Designing a minibinder against an Asgard group SCP2 domain-containing protein

Target sequence: MGNIDEVKKLIDDGAFEAENLPVFLGALQELAGESEDLQDELEDTEDVKIQFDVKDTIKAWIKIEDHELTAGEGEVDDPDVTLQMDEATGRGMFTGETDAASAYMQGDLKIVGEMAKAMKLRALIEIVAEELDIEFE

Starting binder sequence: GELYVYMVRVDYKKPASRKDLRSMIRFIKKFLLDNGIEYLFLQPPKSGKRVTTLVLVDEEGEKKLKILMKMIREKGKDLGVKAEAIFIAA

Backbone model:
């Protein structure tokens, strides 16, 4: 069973948590090898390294280089941008319960580095949601 | 040019139905995509009273955000919608 199947199960069961971030990013990497829509979006995506830091819970990263996406748990060298949050904020943002703009203004979400590069994730995540037939609410 | 982060905030006088929220979100997404404006998470809060997103714009994009605010107000006028773009960071 691959990461894609695991993500679908977690979301269907209402069991997705911040610790599952590497599984979700792994599913994104798997889809990048299978989905033409995601591959087309990656062709329009500049190189970026994005670090996720969920305090006391998990660290994970996404790297896009030469239009190819990889992801992993832990730390990536010299990230262009780091998203820092606690577990509750991270979970709420992934489930759609937490408004990212409000979290940023309140200091619950910290974006360190090149914020513009992090915003490219939105298009990729929306394609993944469509491919997996899931709603992030 | 220099890039700016704004929060687009849409406030409903009464809680909007799920259908109305999805319609507004689709409208906003289309405008942003048609104008090459990147955004981060555009989802309704559970209250149904507010839609927010962070958007990334240059100086020309700031002008387009003003147009978007007027269009959002017109689209949601029957529900008492207020819309504003709030500067967050450069």
């Amino acid at each position: 069973m691959g990461n894609i199947d695991e993500v679908k199960k977690l979301i269907d069961d209402g069991a997705f948590e911040a610790e599952n971030l590497p599984v979700f990013l792994g599913a994104l990497q798997e889809l990048a090898g299978e989905s033409e829509d995601l591959q087309d979006e990656l062709e329009d995506t500049e190189d970026v390294k994005i670090q996720f830091d969920v305090k006391d819970t998990i660290k994970a990263w996404i790297k896009i280089e030469d239009h190819e996406l990889t992801a992993g748990e832990g730390e990536v060298d010299d990230p262009d941008v780091t998203l820092q949050m606690d577990e509750a904020t991270g979970r709420g943002m992934f489930t759609g319960e937490t408004d990212a703009a409000s979290a940023y203004m309140q200091g619950d979400l910290k974006i360190v580095g090149e914020m513009a590069k992090a915003m490219k994730l939105r298009a990729l995540i929306e394609i993944v949601a469509e491919e997996l037939d899931i709603e992030f609410e | 040019g220099e890039l700016y982060v704004y929060m687009v905030r849409v406030d409903y006088k009464k809680p909007a139905s799920r259908k109305d929220l999805r319609s507004m979100i689709r409208f906003i997404k289309k405008f942003l995509l048609d104008n090459g404006i990147e955004y981060l998470f555009l989802q309704p809060p559970k209250s149904g009273k507010r839609v927010t997103t962070l958007v990334l714009v240059d100086e020309e994009g700031e002008k387009k955000l003003k147009i978007l605010m007027k269009m959002i107000r017109e689209k949601g006028k029957d529900l008492g919608v207020k819309a504003e773009a709030i500067f967050i960071a450069a």

All structures and outcomes here come from computed predictions, and no affinity has been measured.

Step 1. Problem: The starting binder is the first working design. What does the loop replacement Q43I do to it? Solution: It is expected to reduce affinity and is set aside. Binder Q43 only grazes the target's F136, and the variant cannot be placed reliably on the target. A branched, nonpolar side chain may suit this loop poorly, but so faint a contact does not explain the loss.

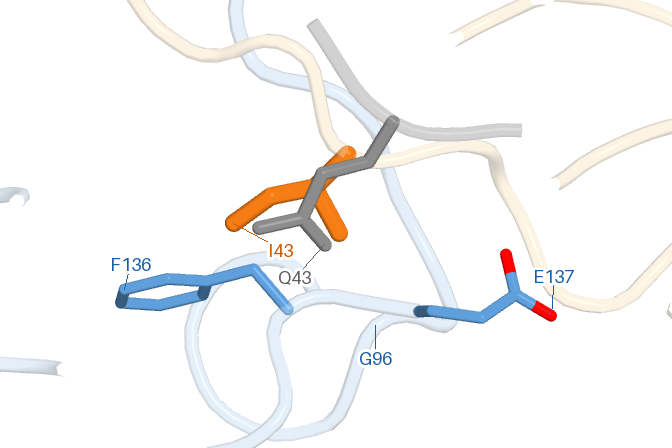
Q43I, with the old side chain in gray, the new one in orange, and target residues G96, F136 and E137 in blue. These views use one predicted model apiece and draw its polar contacts as dashes; the description keeps to bonds found in a majority of the models.

Step 2. Problem: How does Y39G/T52H, in a loop and strand 2, fare? Solution: The pair is predicted to be very harmful and is dropped. Binder Y39 rests against target R122 and hydrogen-bonds to E126, while binder T52 touches and hydrogen-bonds to target D99. The variant has no dependable pose. Glycine removes the aromatic ring and histidine puts bulk where a small hydroxyl group sat, so either could be responsible.

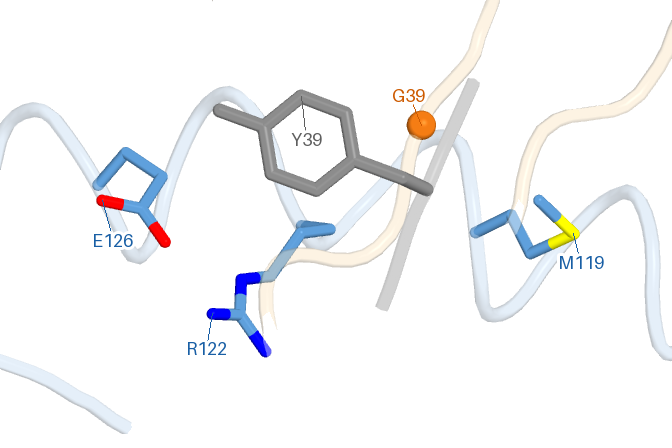
Y39G beside target residues M119, R122 and E126.

Step 3. Problem: What happens with T52R alone, in strand 2? Solution: It is predicted to be harmless but no improvement, so threonine stays. Arginine still lies against target D99 but gives up the hydrogen bond. Binder R50 gains a salt bridge to D99, while binder K46 stops packing against target E97. These gains and losses plausibly cancel.

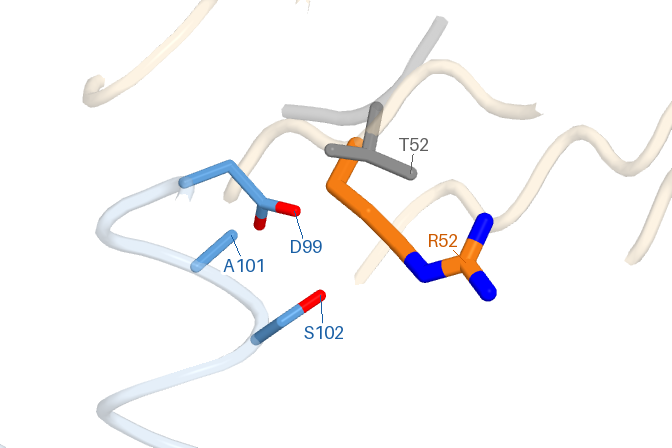
T52R with target residues D99, A101 and S102.

Step 4. Problem: What follows from E38D/L54S, in a loop and strand 2? Solution: These replacements are expected to reduce affinity, and neither is kept. Binder E38 forms a salt bridge with target R122, and binder L54 sits against target A101 and M115. No trustworthy pose emerges for the variant. Aspartate may be too short for the bridge, or serine too small and polar for the hydrophobic patch.

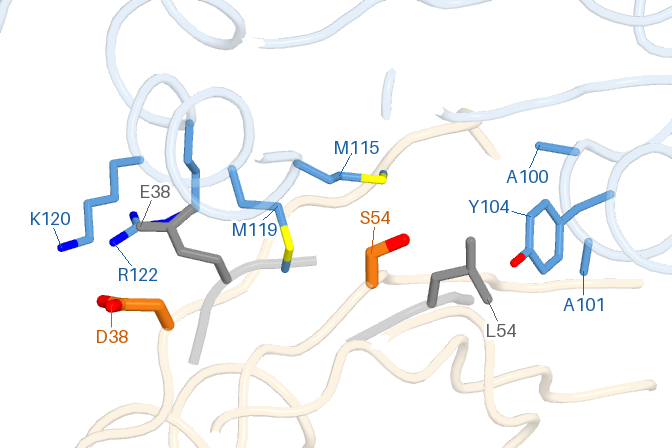
E38D/L54S among target residues including A101, M115 and R122.

Step 5. Problem: How does F41W/T52L, in a loop and strand 2, compare with the working design? Solution: It is predicted to be harmful and is not adopted. Binder F41 contacts target A100, where tryptophan may be too large, and leucine cannot make the side-chain hydrogen bond that binder T52 offers target D99. With the variant's placement uncertain, both explanations remain inferences.

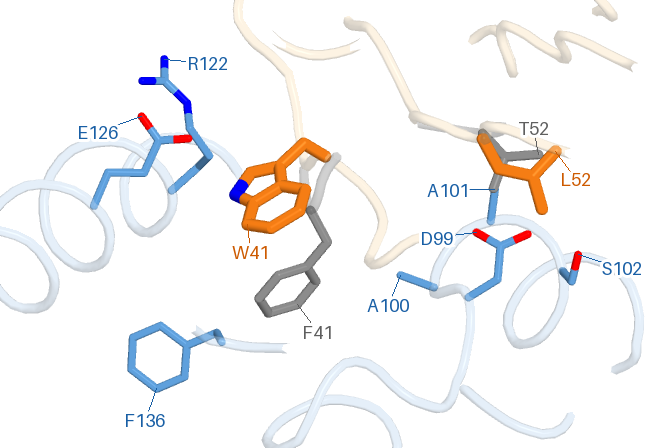
F41W/T52L laid onto the earlier design's pose, near target residues including D99, A100 and R122.

Step 6. Problem: What is the effect of I88L, in strand 3? Solution: It is expected to enhance affinity greatly and enters the working design. Both side chains lie against target Y104 and M105. Elsewhere, binder K46 gains a hydrogen bond to the backbone of target T95 and contact with G96, while binder E38 loses its salt bridge to target R122. Leucine branches farther from the backbone and may let the binder settle better, though the unchanged local partners hardly explain so large a gain.

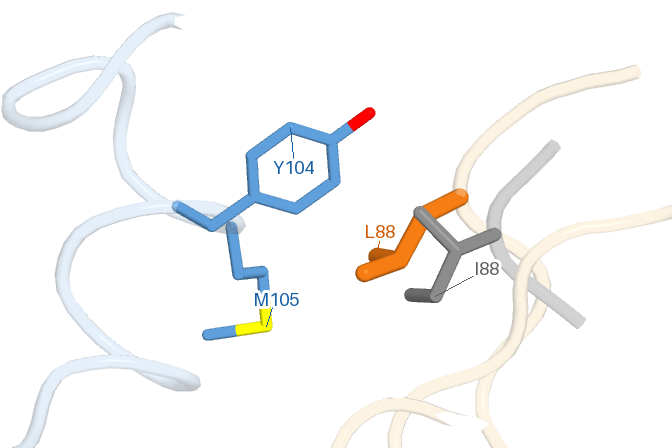
I88L against target residues Y104 and M105.

Step 7. Problem: What do the loop replacements L40D/P44V do? Solution: They are expected to reduce affinity sharply and are discarded. Binder L40 nestles against target A118, M119 and R122, and binder P44 meets target F136. The variant finds no reliable pose. Burying a charge where leucine sat is probably costly, although losing proline could also loosen the loop.

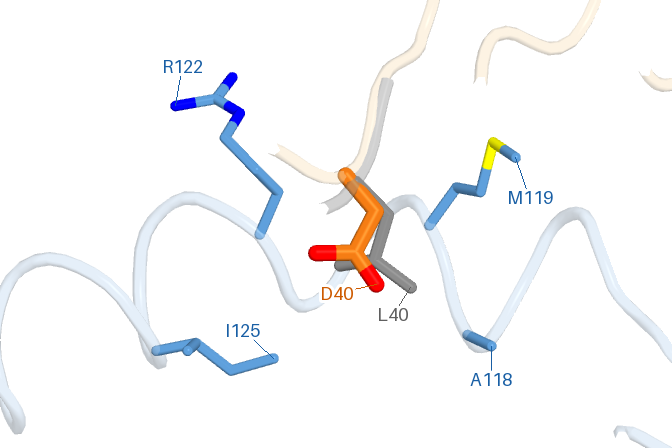
L40D laid onto the earlier design's pose, with target residues A118, M119, R122 and I125.

Step 8. Problem: How does the design respond to Q43Y/V55E, in a loop and strand 2? Solution: This combination is predicted to be very harmful, so the working design stands. Binder Q43 now leans on target F136, whereas binder V55 only brushes target M119. The variant cannot be positioned with confidence. Glutamate might destabilize a strand that valine suits well, but this step alone cannot separate the replacements.

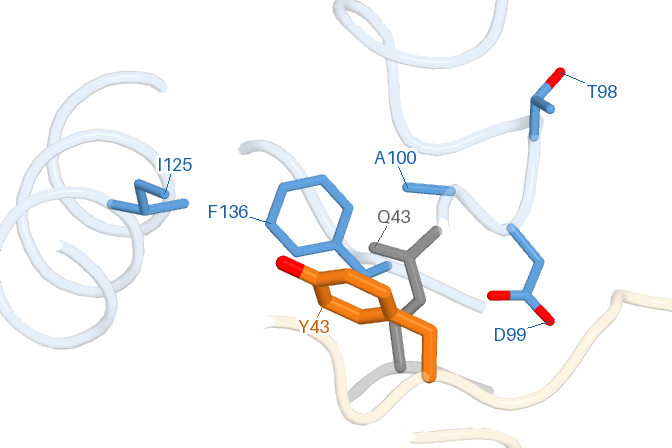
Q43Y near target residues including D99, I125 and F136.

Step 9. Problem: What comes of M7F, in strand 1? Solution: Phenylalanine is expected to reduce affinity, so methionine remains. The ring keeps the contacts with target A101 and M105 and adds S102. Target R122 gains a salt bridge to binder E38 and a hydrogen bond to the backbone of binder Y39, but loses contact with binder L40. A rigid ring may fit less comfortably than flexible methionine, despite the added contacts.

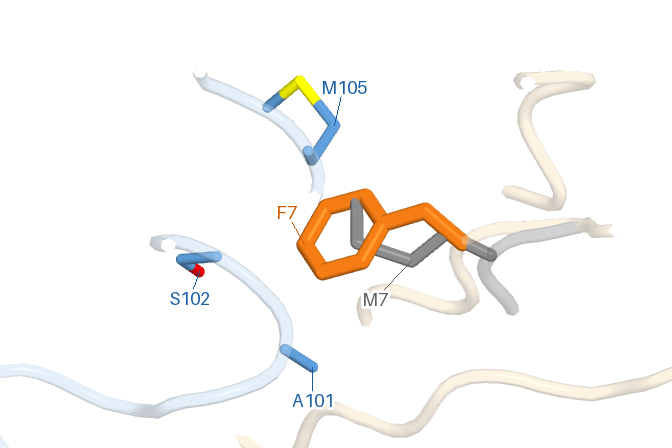
M7F with target residues A101, S102 and M105.

Step 10. Problem: What does the loop replacement Q43Y do by itself? Solution: It is predicted to be harmless, with no gain, and is not carried forward. Tyrosine meets target F136 as glutamine does. Binder E38 regains its salt bridge to target R122, and binder L40 reaches target L121. This points to V55E, alone or in combination, as the source of the loss in step 8.

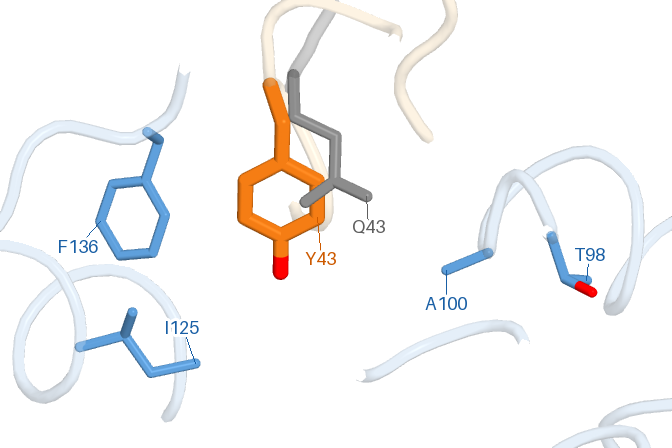
Q43Y beside target residues T98, A100, I125 and F136.

Step 11. Problem: How does R22K, in helix 1, fare? Solution: Affinity is expected to stay about the same, and arginine is retained. Neither side chain makes a lasting contact with the target, and both are positively charged, so the interface probably has little to respond to.

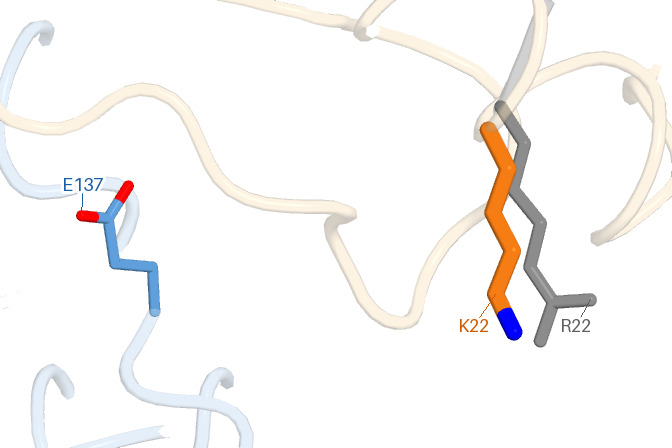
R22K with target residue E137.

Step 12. Problem: What results from V5T/T52S, in strands 1 and 2? Solution: The pair is predicted to be helpful, and both join the working design. Binder V5 presses against target M115, whereas T5 only skims M115 and Y104. Binder S52 keeps the hydrogen bond to target D99 without threonine's packing. Binder R50 gains a hydrogen bond to target S102, and binder L40 contacts target L121. The smaller serine may give its neighbors room to adjust, but neither replacement can be credited alone.

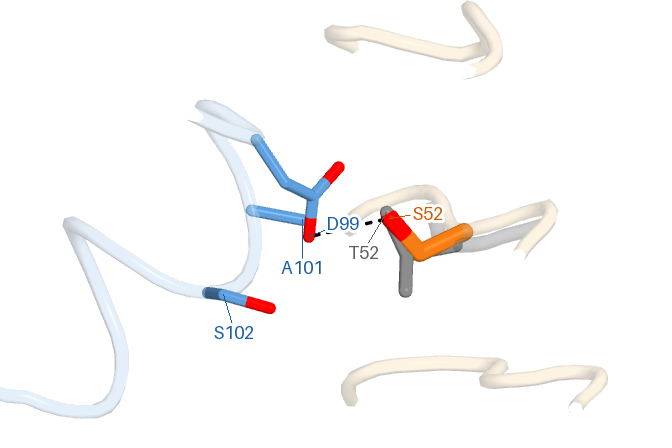
T52S near target residues D99, A101 and S102.

Step 13. Problem: What is the outcome of L40P/L54V, in a loop and strand 2? Solution: It is expected to reduce affinity greatly and is rejected. Binder L40 touches target A118, M119, L121 and R122, of which proline retains only M119. Binder V54 keeps target A101 but trades Y104 for M119. Among other shifts, binder Y39 loses its hydrogen bond to target E126. The shorter side chains probably fill this surface poorly, and proline may also distort the loop.

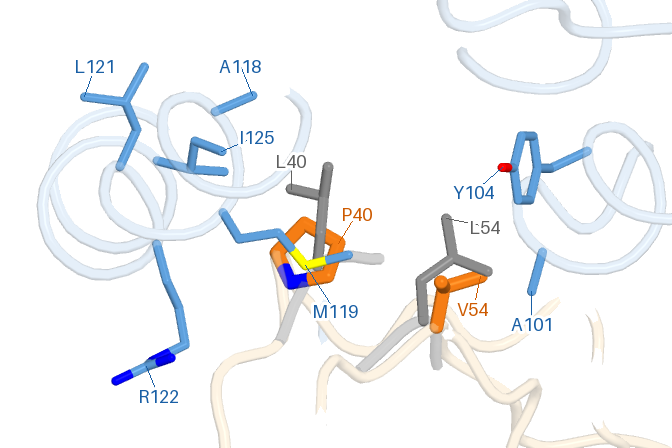
L40P/L54V among target residues including A101, Y104, M119 and R122.

Step 14. Problem: How does R18M/F41W, in helix 1 and a loop, turn out? Solution: Together they are predicted to be very harmful, and neither stays. Binder R18 forms a salt bridge with target E135, while methionine makes no persistent contact. Binder W41 leaves the phenylalanine's partners, target A100 and L109, for I125, and binder L40 loses target L121 and R122. New salt bridges elsewhere apparently do not compensate. Either the lost charge or the larger ring could be to blame.

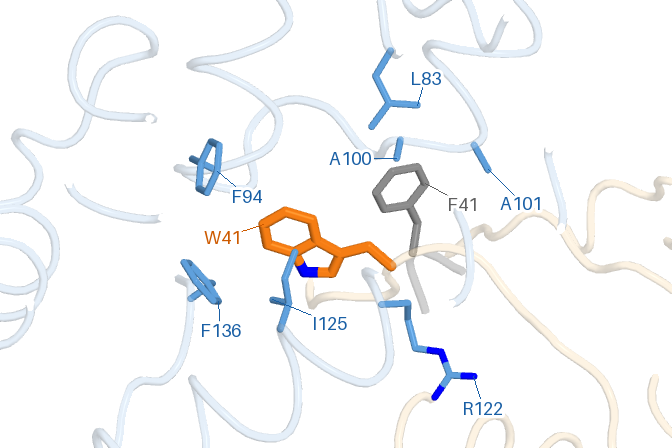
F41W with target residues including A100, R122 and I125.

Step 15. Problem: What happens with the loop replacements Y39F/P44A? Solution: They are expected to enhance affinity and are carried forward. Binder F39 stays against target R122 but lacks the hydroxyl that bonded to E126. Binder A44 gives up proline's faint touch on target E137. Binder Q43 now meets target D99 and hydrogen-bonds to the backbone of A100. A more flexible loop might allow this, although the two replacements are not tested apart.

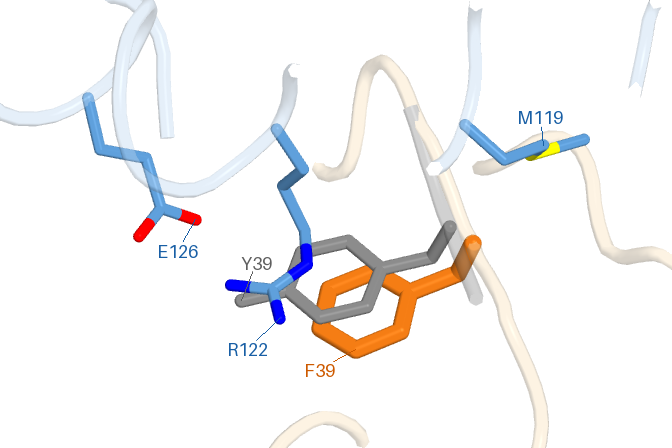
Y39F beside target residues M119, R122 and E126.

Step 16. Problem: What does R9I/L42K, in strand 1 and a loop, do? Solution: This pair is predicted to be severely harmful and is left out. Binder I9 loses arginine's glancing contact with target M105, while binder K42 reaches target S102 from a position where leucine had no steady partner. The whole binder shifts: its M7 loses target A101 and S102, and its L40 loses target A118. That disrupted packing probably outweighs the new contacts.

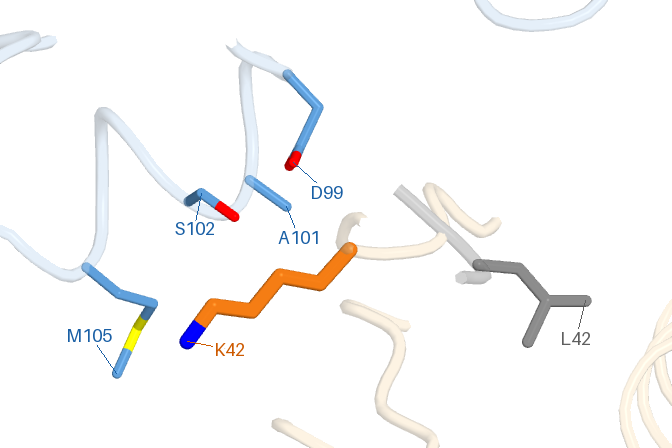
L42K, with the old binder laid onto the new pose, near target residues D99, A101, S102 and M105.

Step 17. Problem: How does F41N/L88H, in a loop and strand 3, compare? Solution: It is predicted to be harmless but brings no advantage, so the working design is unchanged. Binder N41 leaves target A100, lies against R122 and I125, and hydrogen-bonds to the R122 backbone. Binder H88 keeps target Y104 and M105. Binder K29 no longer sits close to the like-charged target R122, but binder L40 loses target A118 and R122. These changes may offset one another.

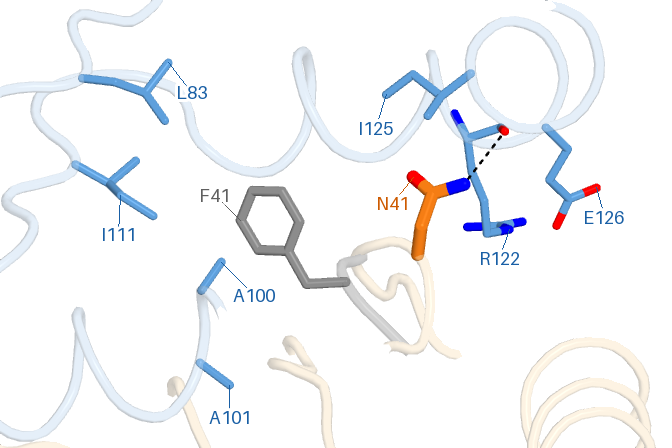
F41N among target residues including A100, R122 and I125.

The best design overall carries V5T/Y39F/P44A/T52S/I88L. Its interface is modelled with confidence, and it is predicted to bind far better than the start.

Final binder sequence: GELYTYMVRVDYKKPASRKDLRSMIRFIKKFLLDNGIEFLFLQAPKSGKRVSTLVLVDEEGEKKLKILMKMIREKGKDLGVKAEAIFLAA

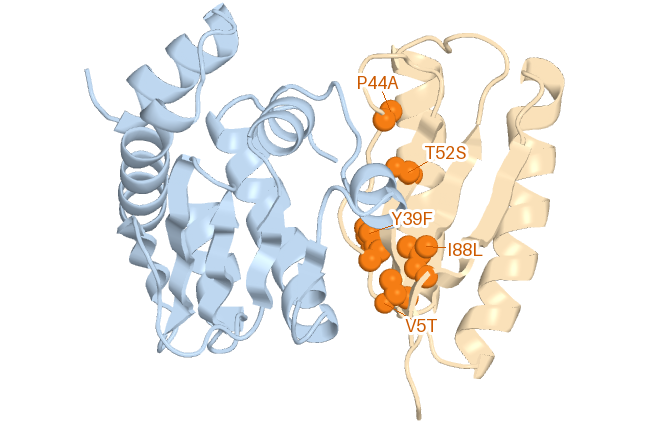
The whole final complex, with the target in pale blue, the binder in pale orange, and side chains that differ from the start as orange spheres.

The predictions favor a hydrophobic binder face laid against the target's helices. Binder L40 covers target A118, M119 and R122, binder L54 covers target A101 and Y104, and binder L56, never varied, covers target M115, A116 and M119. Around target M105, flexible methionine is favored over phenylalanine at binder position 7, and leucine strongly over isoleucine at 88. At binder position 39, an aromatic ring against target R122 can do without its hydroxyl. Binder F41 rests on target A100, although asparagine there is tolerated alongside histidine at 88.

Around this face, the favored design uses polar side chains. A small hydroxyl-bearing residue at binder position 52 bonds to target D99, binder R50 bonds to target S102, and binder Q43 and K46 bond to the target's backbone. Binder K29 adds a salt bridge to target E126.

The predictions disfavor isoleucine at binder position 43. On evidence from paired replacements only, they also argue against shortening the leucines at 40 and 54 or making them polar, and against glycine at 39, tryptophan at 41, glutamate at 55, and changes such as R9I/L42K that shift the binder's pose.